A proline in a short helix is the most distinctive residue of this site on a DUF6916 domain-containing protein from Rhodospirillales. The starting nanobody surrounds it with side chains from all three CDRs, while CDR3 also runs along a nearby target strand. Every structure, gain, loss and neutral result described here is calculated, not measured.

Target: MQRVEYTYFAPFVNSTFTAHHADIDVEMDLIQVAKRNLKRNVHLRENPFTLVFRSALKVILPQGMYRMATTGFEPQMIFITAVGADADGIIYHAVFD

Starting nanobody: QVQLVESGGGSVQAGGSLRLSCAASGNTSDIEVMGWFRQAPGKEREGVAALEKEDGTTYYADSVKGRFTVSLDNAKNTVYLQMNSLKPEDTALYYCAAKAFVPTDDPDVEILTTYWGQGTQVTVSA

Predicted complex (target, then binder):
Amino acid sequence: MQRVEYTYFAPFVNSTFTAHHADIDVEMDLIQVAKRNLKRNVHLRENPFTLVFRSALKVILPQGMYRMATTGFEPQMIFITAVGADADGIIYHAVFD
Amino acid sequence: QVQLVESGGGSVQAGGSLRLSCAASGNTSDIEVMGWFRQAPGKEREGVAALEKEDGTTYYADSVKGRFTVSLDNAKNTVYLQMNSLKPEDTALYYCAAKAFVPTDDPDVEILTTYWGQGTQVTVSA
């Protein structure tokens, strides 16, 4: 399985994903990709990055691995964690070190 | 800053073809992805097609696969959408989009930012 880099997600910013885990099936918008340009790192990926998702569902989902799918995107298992909220919903991060 | 100008929209009968163009100007060297979104009246904006500038990898919405082709002229910083076998449900305002990393206050961190064109109308009559 190839390592997943920020470039894999860049085309899908502003897309709505379906996040699936157990009995949970929730829509989330990928609203941001942030990358870190590290000068040297022999252990971590060349560009660590964070995906920011927002869900309009007012219930905070448990952190864990979710199957994330959207049209044109090969579904991926992504670990997400709730980190806050804004006026439009609950904010989740997926961190890729 | 990136500026995007679309052209090529218009009216066509079902089964017809149109070619949209989107010229990018400004800080175009930072663009990672160019593509097309559309929005029909009363509907949410949806992604149609995208192209990664580095290697030319393309992505399409399932509803347009096999009918639409996205392409890029790097020398002109212009992305195209060839739309064939058009259907009335393709009627929408079509927006060009460019995604580029922009620096933050942290010198090591960049955020992917989407720039939008003004939109060009495509109308497909039955």
């Amino acid at each position: 399985m190839q390592r997943v880099e920020y470039t894999y997600f860049a085309p899908f910013v502003n897309s709505t994903f379906t996040a699936h885990h157990a009995d949970i099936d929730v829509e989330m918008d990928l609203i941001q990709v942030a990358k870190r340009n590290l000068k040297r790192n022999v252990h971590l990926r060349e560009n660590p990055f964070t995906l920011v998702f927002r869900s309009a569902l007012k219930v905070i989902l448990p952190q864990g691995m979710y199957r994330m799918a959207t049209t044109g995107f090969e579904p991926q298992m992504i670990f997400i964690t709730a980190v806050g909220a804004d006026a439009d919903g609950i904010i989740y991060h997926a961190v890729f070190d | 800053q990136v500026q995007l100008v679309e052209s090529g929209g218009g009216s066509v009968q079902a089964g017809g073809s149109l070619r949209l163009s989107c010229a990018a100007s400004g800080n175009t060297s930072d663009i990672e992805v160019m593509g097309w979104f559309r929005q029909a009246p009363g509907k949410e904006r949806e992604g149609v097609a995208a192209l990664e500038k580095e290697d030319g990898t393309t992505y399409y919405a399932d509803s347009v696969k096999g009918r639409f082709t996205v392409s890029l002229d790097n020398a002109k910083n212009t992305v195209y959408l060839q739309m064939n076998s058009l259907k009335p449900e393709d009627t929408a305002l079509y927006y060009c989009a460019a995604k580029a990393f922009v620096p933050t206050d942290d010198p090591d961190v960049e955020i992917l930012t989407t720039y939008w064109g003004q939109g060009t109308q495509v109308t497909v009559s039955a």

Numbering is sequential along each chain and follows no antibody scheme. All replacements are in the nanobody, and each variant is compared with the parent sequence, the best design up to that point.

The first variant, F101Y/D108N, alters CDR3, where F101 lies against target Y6, V33 and K35, and D108 forms a backbone hydrogen bond with target N37. The predicted effect is negative. No reliable binding geometry emerges, so the added hydroxyl and the lost charge can be neither examined nor separated.

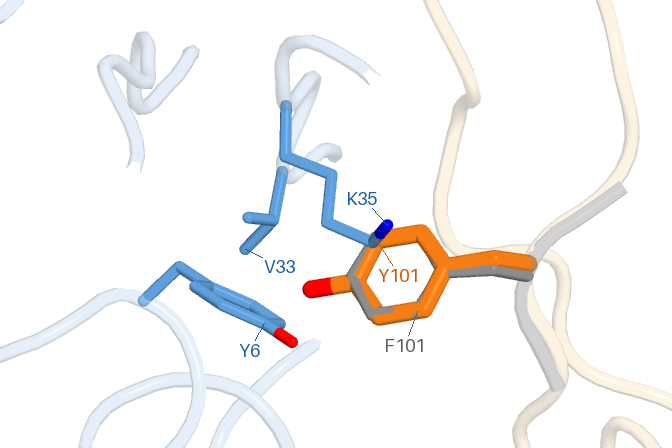
F101Y beside target Y6, V33 and K35, with the old side chain gray, the new one orange and target residues blue. Throughout, dashed lines are the polar contacts of just the one model drawn; the text counts only contacts that most of the models share.

F101V changes only the ring that meets target Y6, V33 and K35. It is predicted to be strongly damaging, and the nanobody's placement becomes uncertain. A short, branched valine probably cannot reach across this patch.

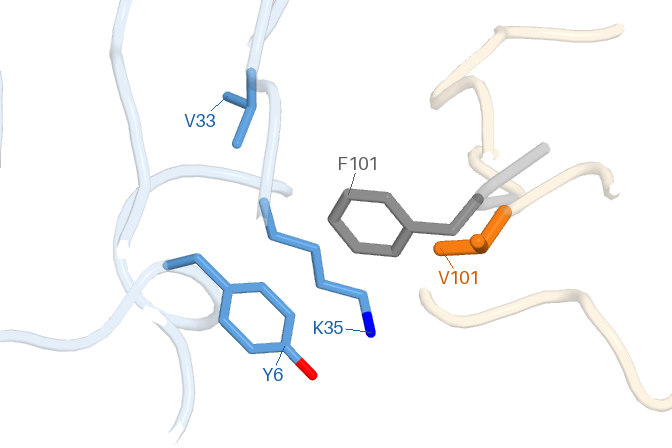
F101V overlaid on the parent pose, with target Y6, V33 and K35.

F101N/L112Y replaces the same ring together with CDR3 L112, which touches target A10, V13 and V33 and makes a backbone hydrogen bond to the last of these. The predicted effect is strongly negative, with no dependable model of the complex. Both replacements bring polar groups to largely nonpolar contacts, and either could be responsible.

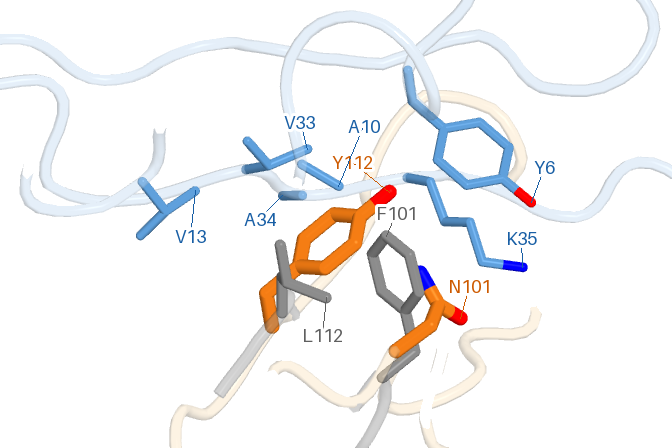
F101N/L112Y overlaid on the parent pose, with target Y6, A10, V13 and V33 to K35.

In Y59I/F101S, the loss of F101 is paired with a change to CDR2 Y59, which rests on the target's proline, P11, and on F12. This too is predicted to be very damaging. The binding mode is unresolved, but removing two rings plausibly leaves too little nonpolar contact.

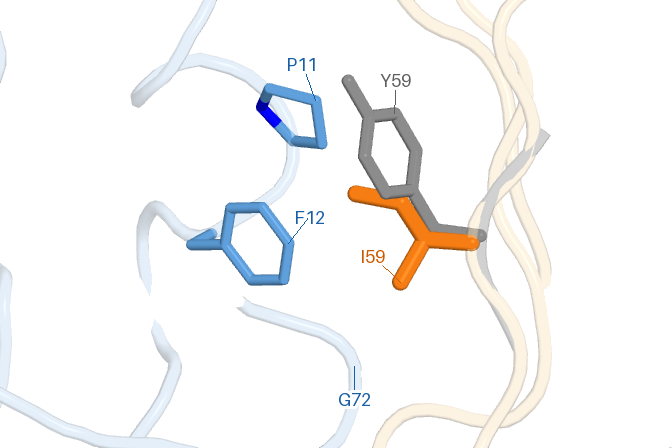
Y59I overlaid on the parent pose, with target P11, F12 and G72.

I111L/L112D alters adjacent CDR3 residues, I111 against target Q32 and A34, and L112 against target A10, V13 and V33. A large negative effect is predicted, and no trustworthy pose results. Burying aspartate among nonpolar side chains is likely to be costly, although I111L may contribute.

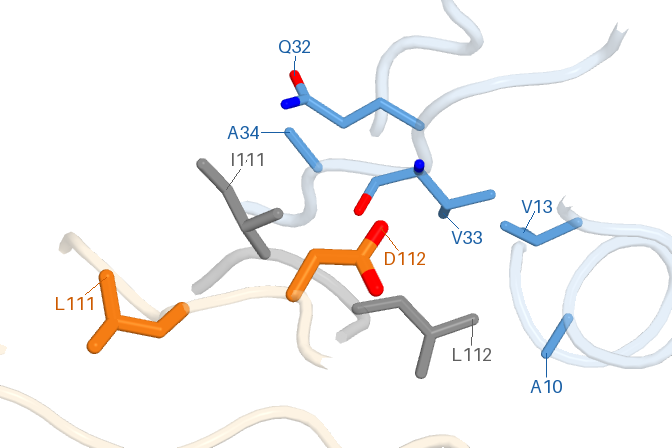
I111L/L112D overlaid on the parent pose, with target A10, V13 and Q32 to A34.

Y59Q/D106Y replaces the ring over target P11 and F12 and the CDR3 aspartate that forms a salt bridge with target R36. The pair is predicted to be strongly damaging. The complex cannot be placed reliably, and the cause could be the missing ring, the missing charge or both.

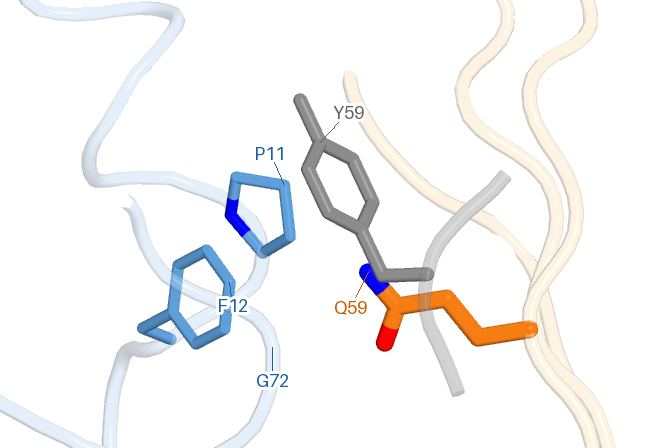
Y59Q with target P11, F12 and G72.

D106Y/D108S removes both aspartates near target R36 and N37. The predicted effect is negative, again without a settled pose. Less charge complementarity with the arginine is a possible reason, since serine can in principle keep the backbone hydrogen bond of D108.

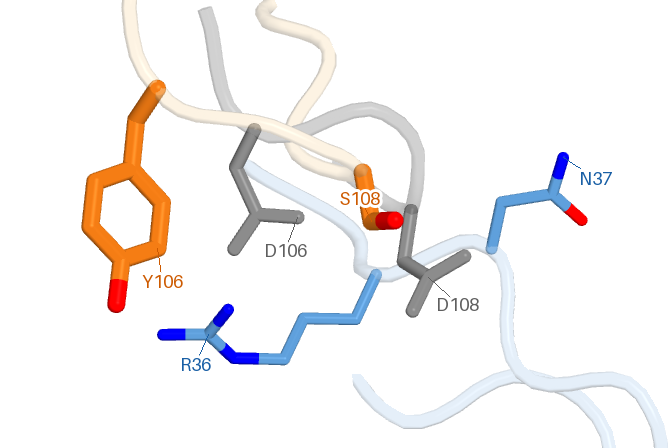
D106Y/D108S with target R36 and N37.

K99F/D106W changes the partner of target R36 along with CDR3 K99, which hydrogen-bonds to the backbone of target P11 and touches target V13. The prediction is strongly negative, and the geometry is uncertain. Phenylalanine cannot donate that hydrogen bond and tryptophan cannot form a salt bridge, so either loss may matter.

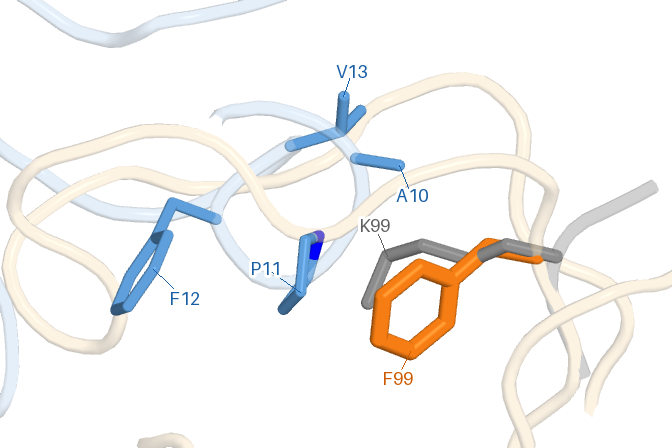
K99F overlaid on the parent pose, with target A10 to V13.

D105R reverses the charge of a CDR3 residue that has no steady contact with the target. It is predicted to be highly advantageous, and the variant becomes the parent sequence. R105 makes no steady contact either, although nanobody K99 gains a hydrogen bond to the backbone of target A10. The contacts do not explain so large a gain, which may arise indirectly through the shape or charge of the loop.

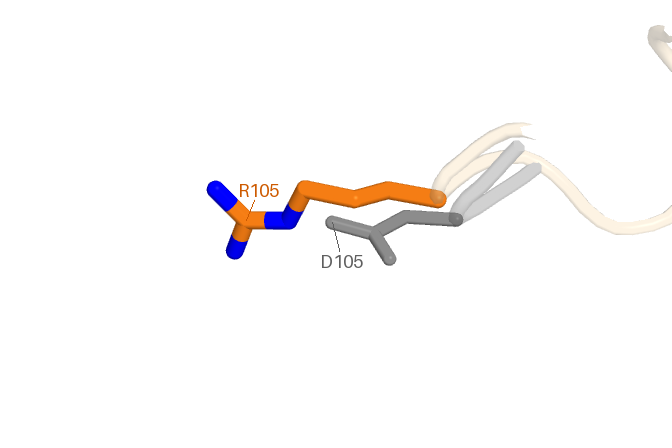
D105R, with no target residue close enough to be drawn.

V109I enlarges a CDR3 side chain that leans on target R36. The predicted effect on this parent is strongly negative. No credible pose is obtained, and the contacts offer no reason why a single extra carbon should matter so much.

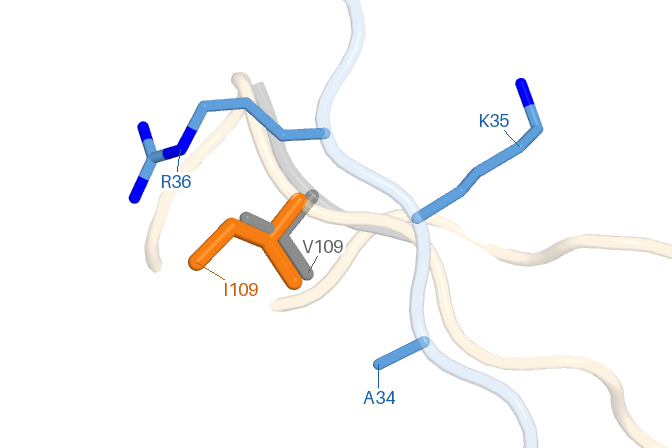
V109I with target A34, K35 and R36.

Y59F/I111V trims a hydroxyl from the ring on target P11 and F12, and a carbon from the side chain on target Q32 and A34. The combination is predicted to be advantageous and is carried forward. Both residues keep their partners, which suggests a subtle improvement in fit that this variant cannot assign to either replacement.

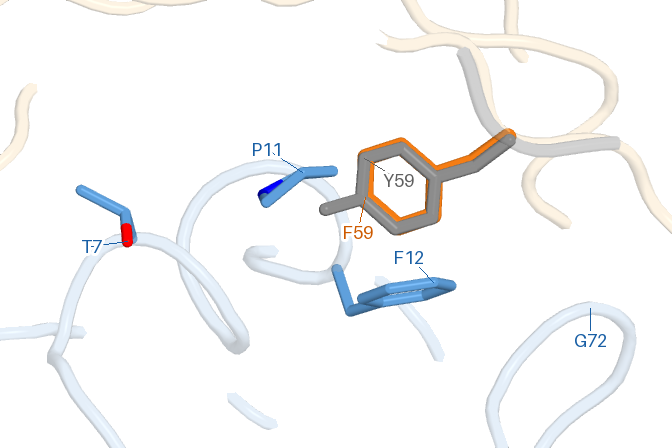
Y59F with target T7, P11, F12 and G72.

V109I, at the contact with target R36, is next applied to the updated parent sequence. Here it is predicted to be tolerated, without improvement, and is not retained. Isoleucine keeps the contact, while nanobody E44 approaches the like-charged target E27. The two results for V109I suggest dependence on the surrounding sequence, or uncertainty in the prediction.

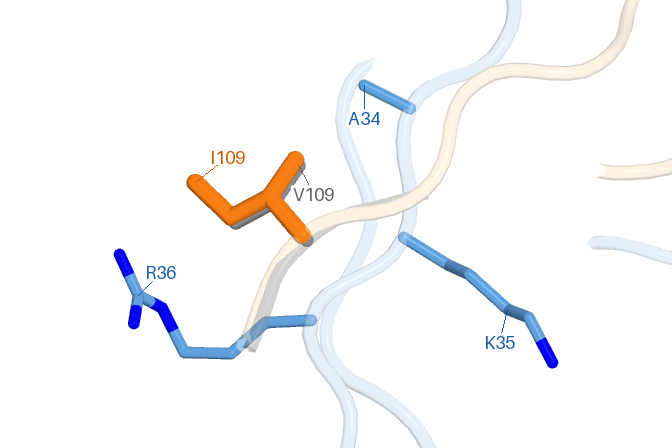
V109I beside target A34, K35 and R36.

F101L/V109I adds to that replacement a change at the ring, which in this parent touches target Y6 and K35. The predicted effect is neutral, so the parent sequence stands. Both new residues keep their partners. Elsewhere, nanobody E32 and E44 gain hydrogen bonds to target Y6 and T16, respectively, while D108 loses a salt bridge to target R36 and L112 loses contact with target V13. Leucine apparently offers enough nonpolar reach at position 101, at least in this background.

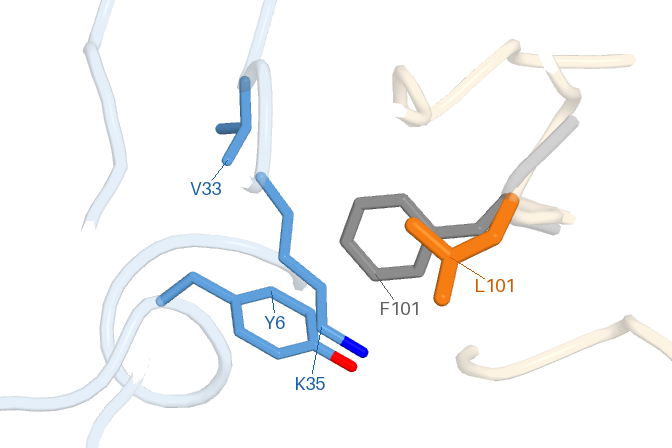
F101L with target Y6, V33 and K35.

E52D/K99Q shortens CDR2 E52, which only grazes target T7 and P11, and replaces the lysine that now hydrogen-bonds to the backbone of target A10, P11 and V13. The variant is predicted to be severely damaging, with no well-defined pose. A neutral glutamine may substitute poorly for an ammonium group among backbone carbonyls, but E52D cannot be excluded as a cause.

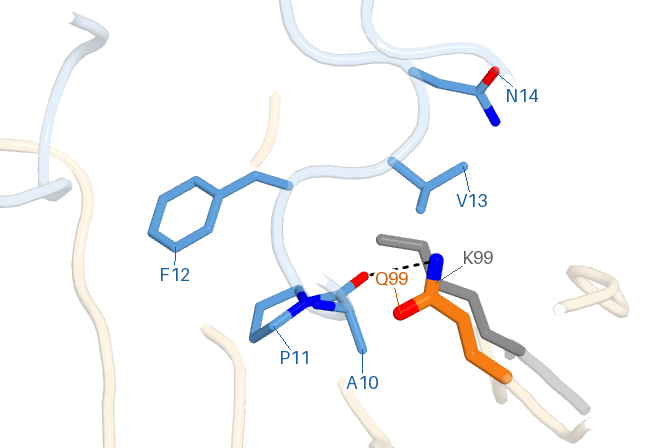
K99Q with target A10 to N14.

E52L/D55S removes two CDR2 charges, one at the edge of target T7 and P11 and one without steady target contact. The predicted effect is positive, and this becomes the parent sequence. L52 settles against T7 and P11, S55 remains without a steady partner, and K99 loses its bond to target A10. Nonpolar cover for the proline is a plausible benefit, though the two replacements are not separated.

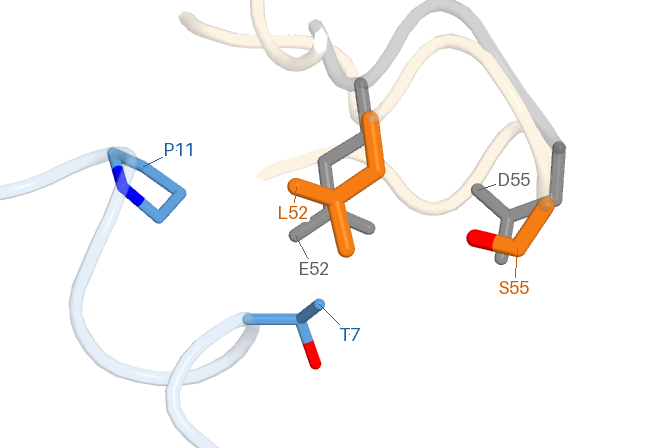
E52L/D55S with target T7 and P11.

F59Y restores the hydroxyl to the ring on target P11 and F12. It is predicted to be tolerated, with no net gain, and F59 stays. Tyrosine keeps both contacts, K99 regains its bond to target A10, and nanobody E44 nears the like-charged target D29. The hydroxyl seems unimportant here, hinting that I111V supplied the earlier gain, although the background differs.

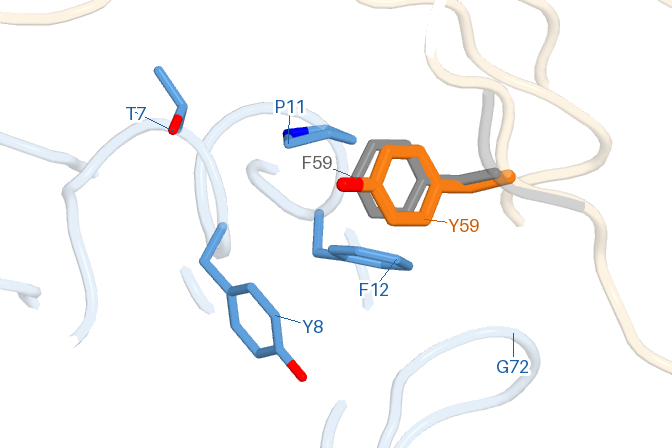
F59Y with target T7, Y8, P11, F12 and G72.

L112F enlarges the residue that touches target A10 and V13 and pairs with the backbone of target V33. The replacement is predicted to be damaging. F112 keeps these interactions and adds contact with target V33 and a hydrogen bond to target Q32. Nanobody A50 now meets target P11, but nanobody V33 no longer does. The larger ring may shift the fit around the helix, outweighing the added contacts.

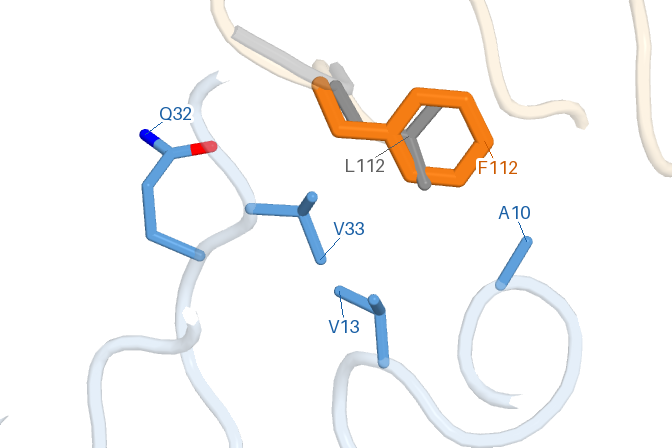
L112F with target A10, V13, Q32 and V33.

L52F/D108E enlarges the leucine on target T7 and P11 and lengthens the aspartate that engages target R36 and N37. A strongly negative effect is predicted. E108 keeps the salt bridge and backbone hydrogen bond, whereas F52 touches only T7. Losing the proline contact is the more visible explanation, but neither replacement is tested alone.

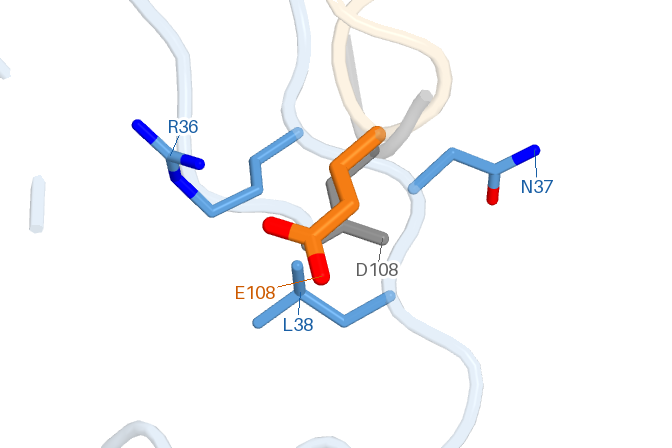
D108E with target R36, N37 and L38.

The best design overall carries E52L/D55S/Y59F/D105R/I111V. It is predicted to be greatly improved over the start, and its interface is modelled with confidence.

Final nanobody: QVQLVESGGGSVQAGGSLRLSCAASGNTSDIEVMGWFRQAPGKEREGVAALLKESGTTFYADSVKGRFTVSLDNAKNTVYLQMNSLKPEDTALYYCAAKAFVPTRDPDVEVLTTYWGQGTQVTVSA

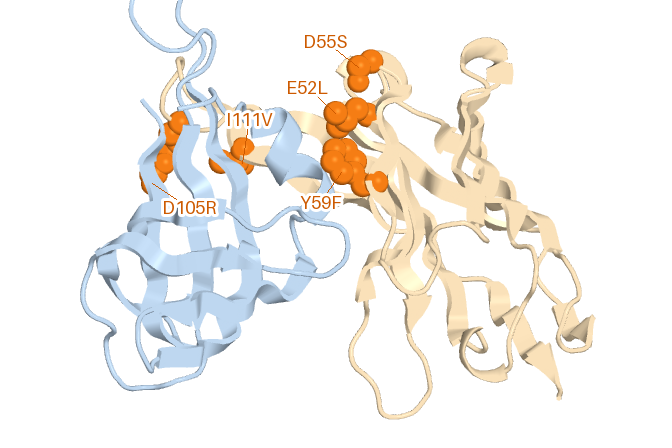
The final complex, with the target pale blue, the nanobody pale orange and side chains that differ from the start as orange spheres.

For this target, the predictions favor nonpolar cover around P11, supplied by nanobody V33, leucine at 52 and phenylalanine or tyrosine at 59, with K99 donating hydrogen bonds to the adjacent target backbone. They favor phenylalanine or leucine at 101 against target Y6 and K35, valine at 111 against target Q32 and A34, and leucine at 112 against target A10 and V13. Along the target strand and following loop, the preferred design keeps backbone hydrogen bonds from nanobody positions 108, 110 and 112, with D106 and D108 facing target R36 and E110 facing target K35. Arginine is favored over aspartate at 105 despite having no steady partner.

The predictions argue against valine at 101 and phenylalanine at 112. With less certainty, because the evidence comes from paired replacements, they also disfavor polar residues at those two positions, phenylalanine at 52, and the loss of K99, the ring at 59 or the charges facing target R36.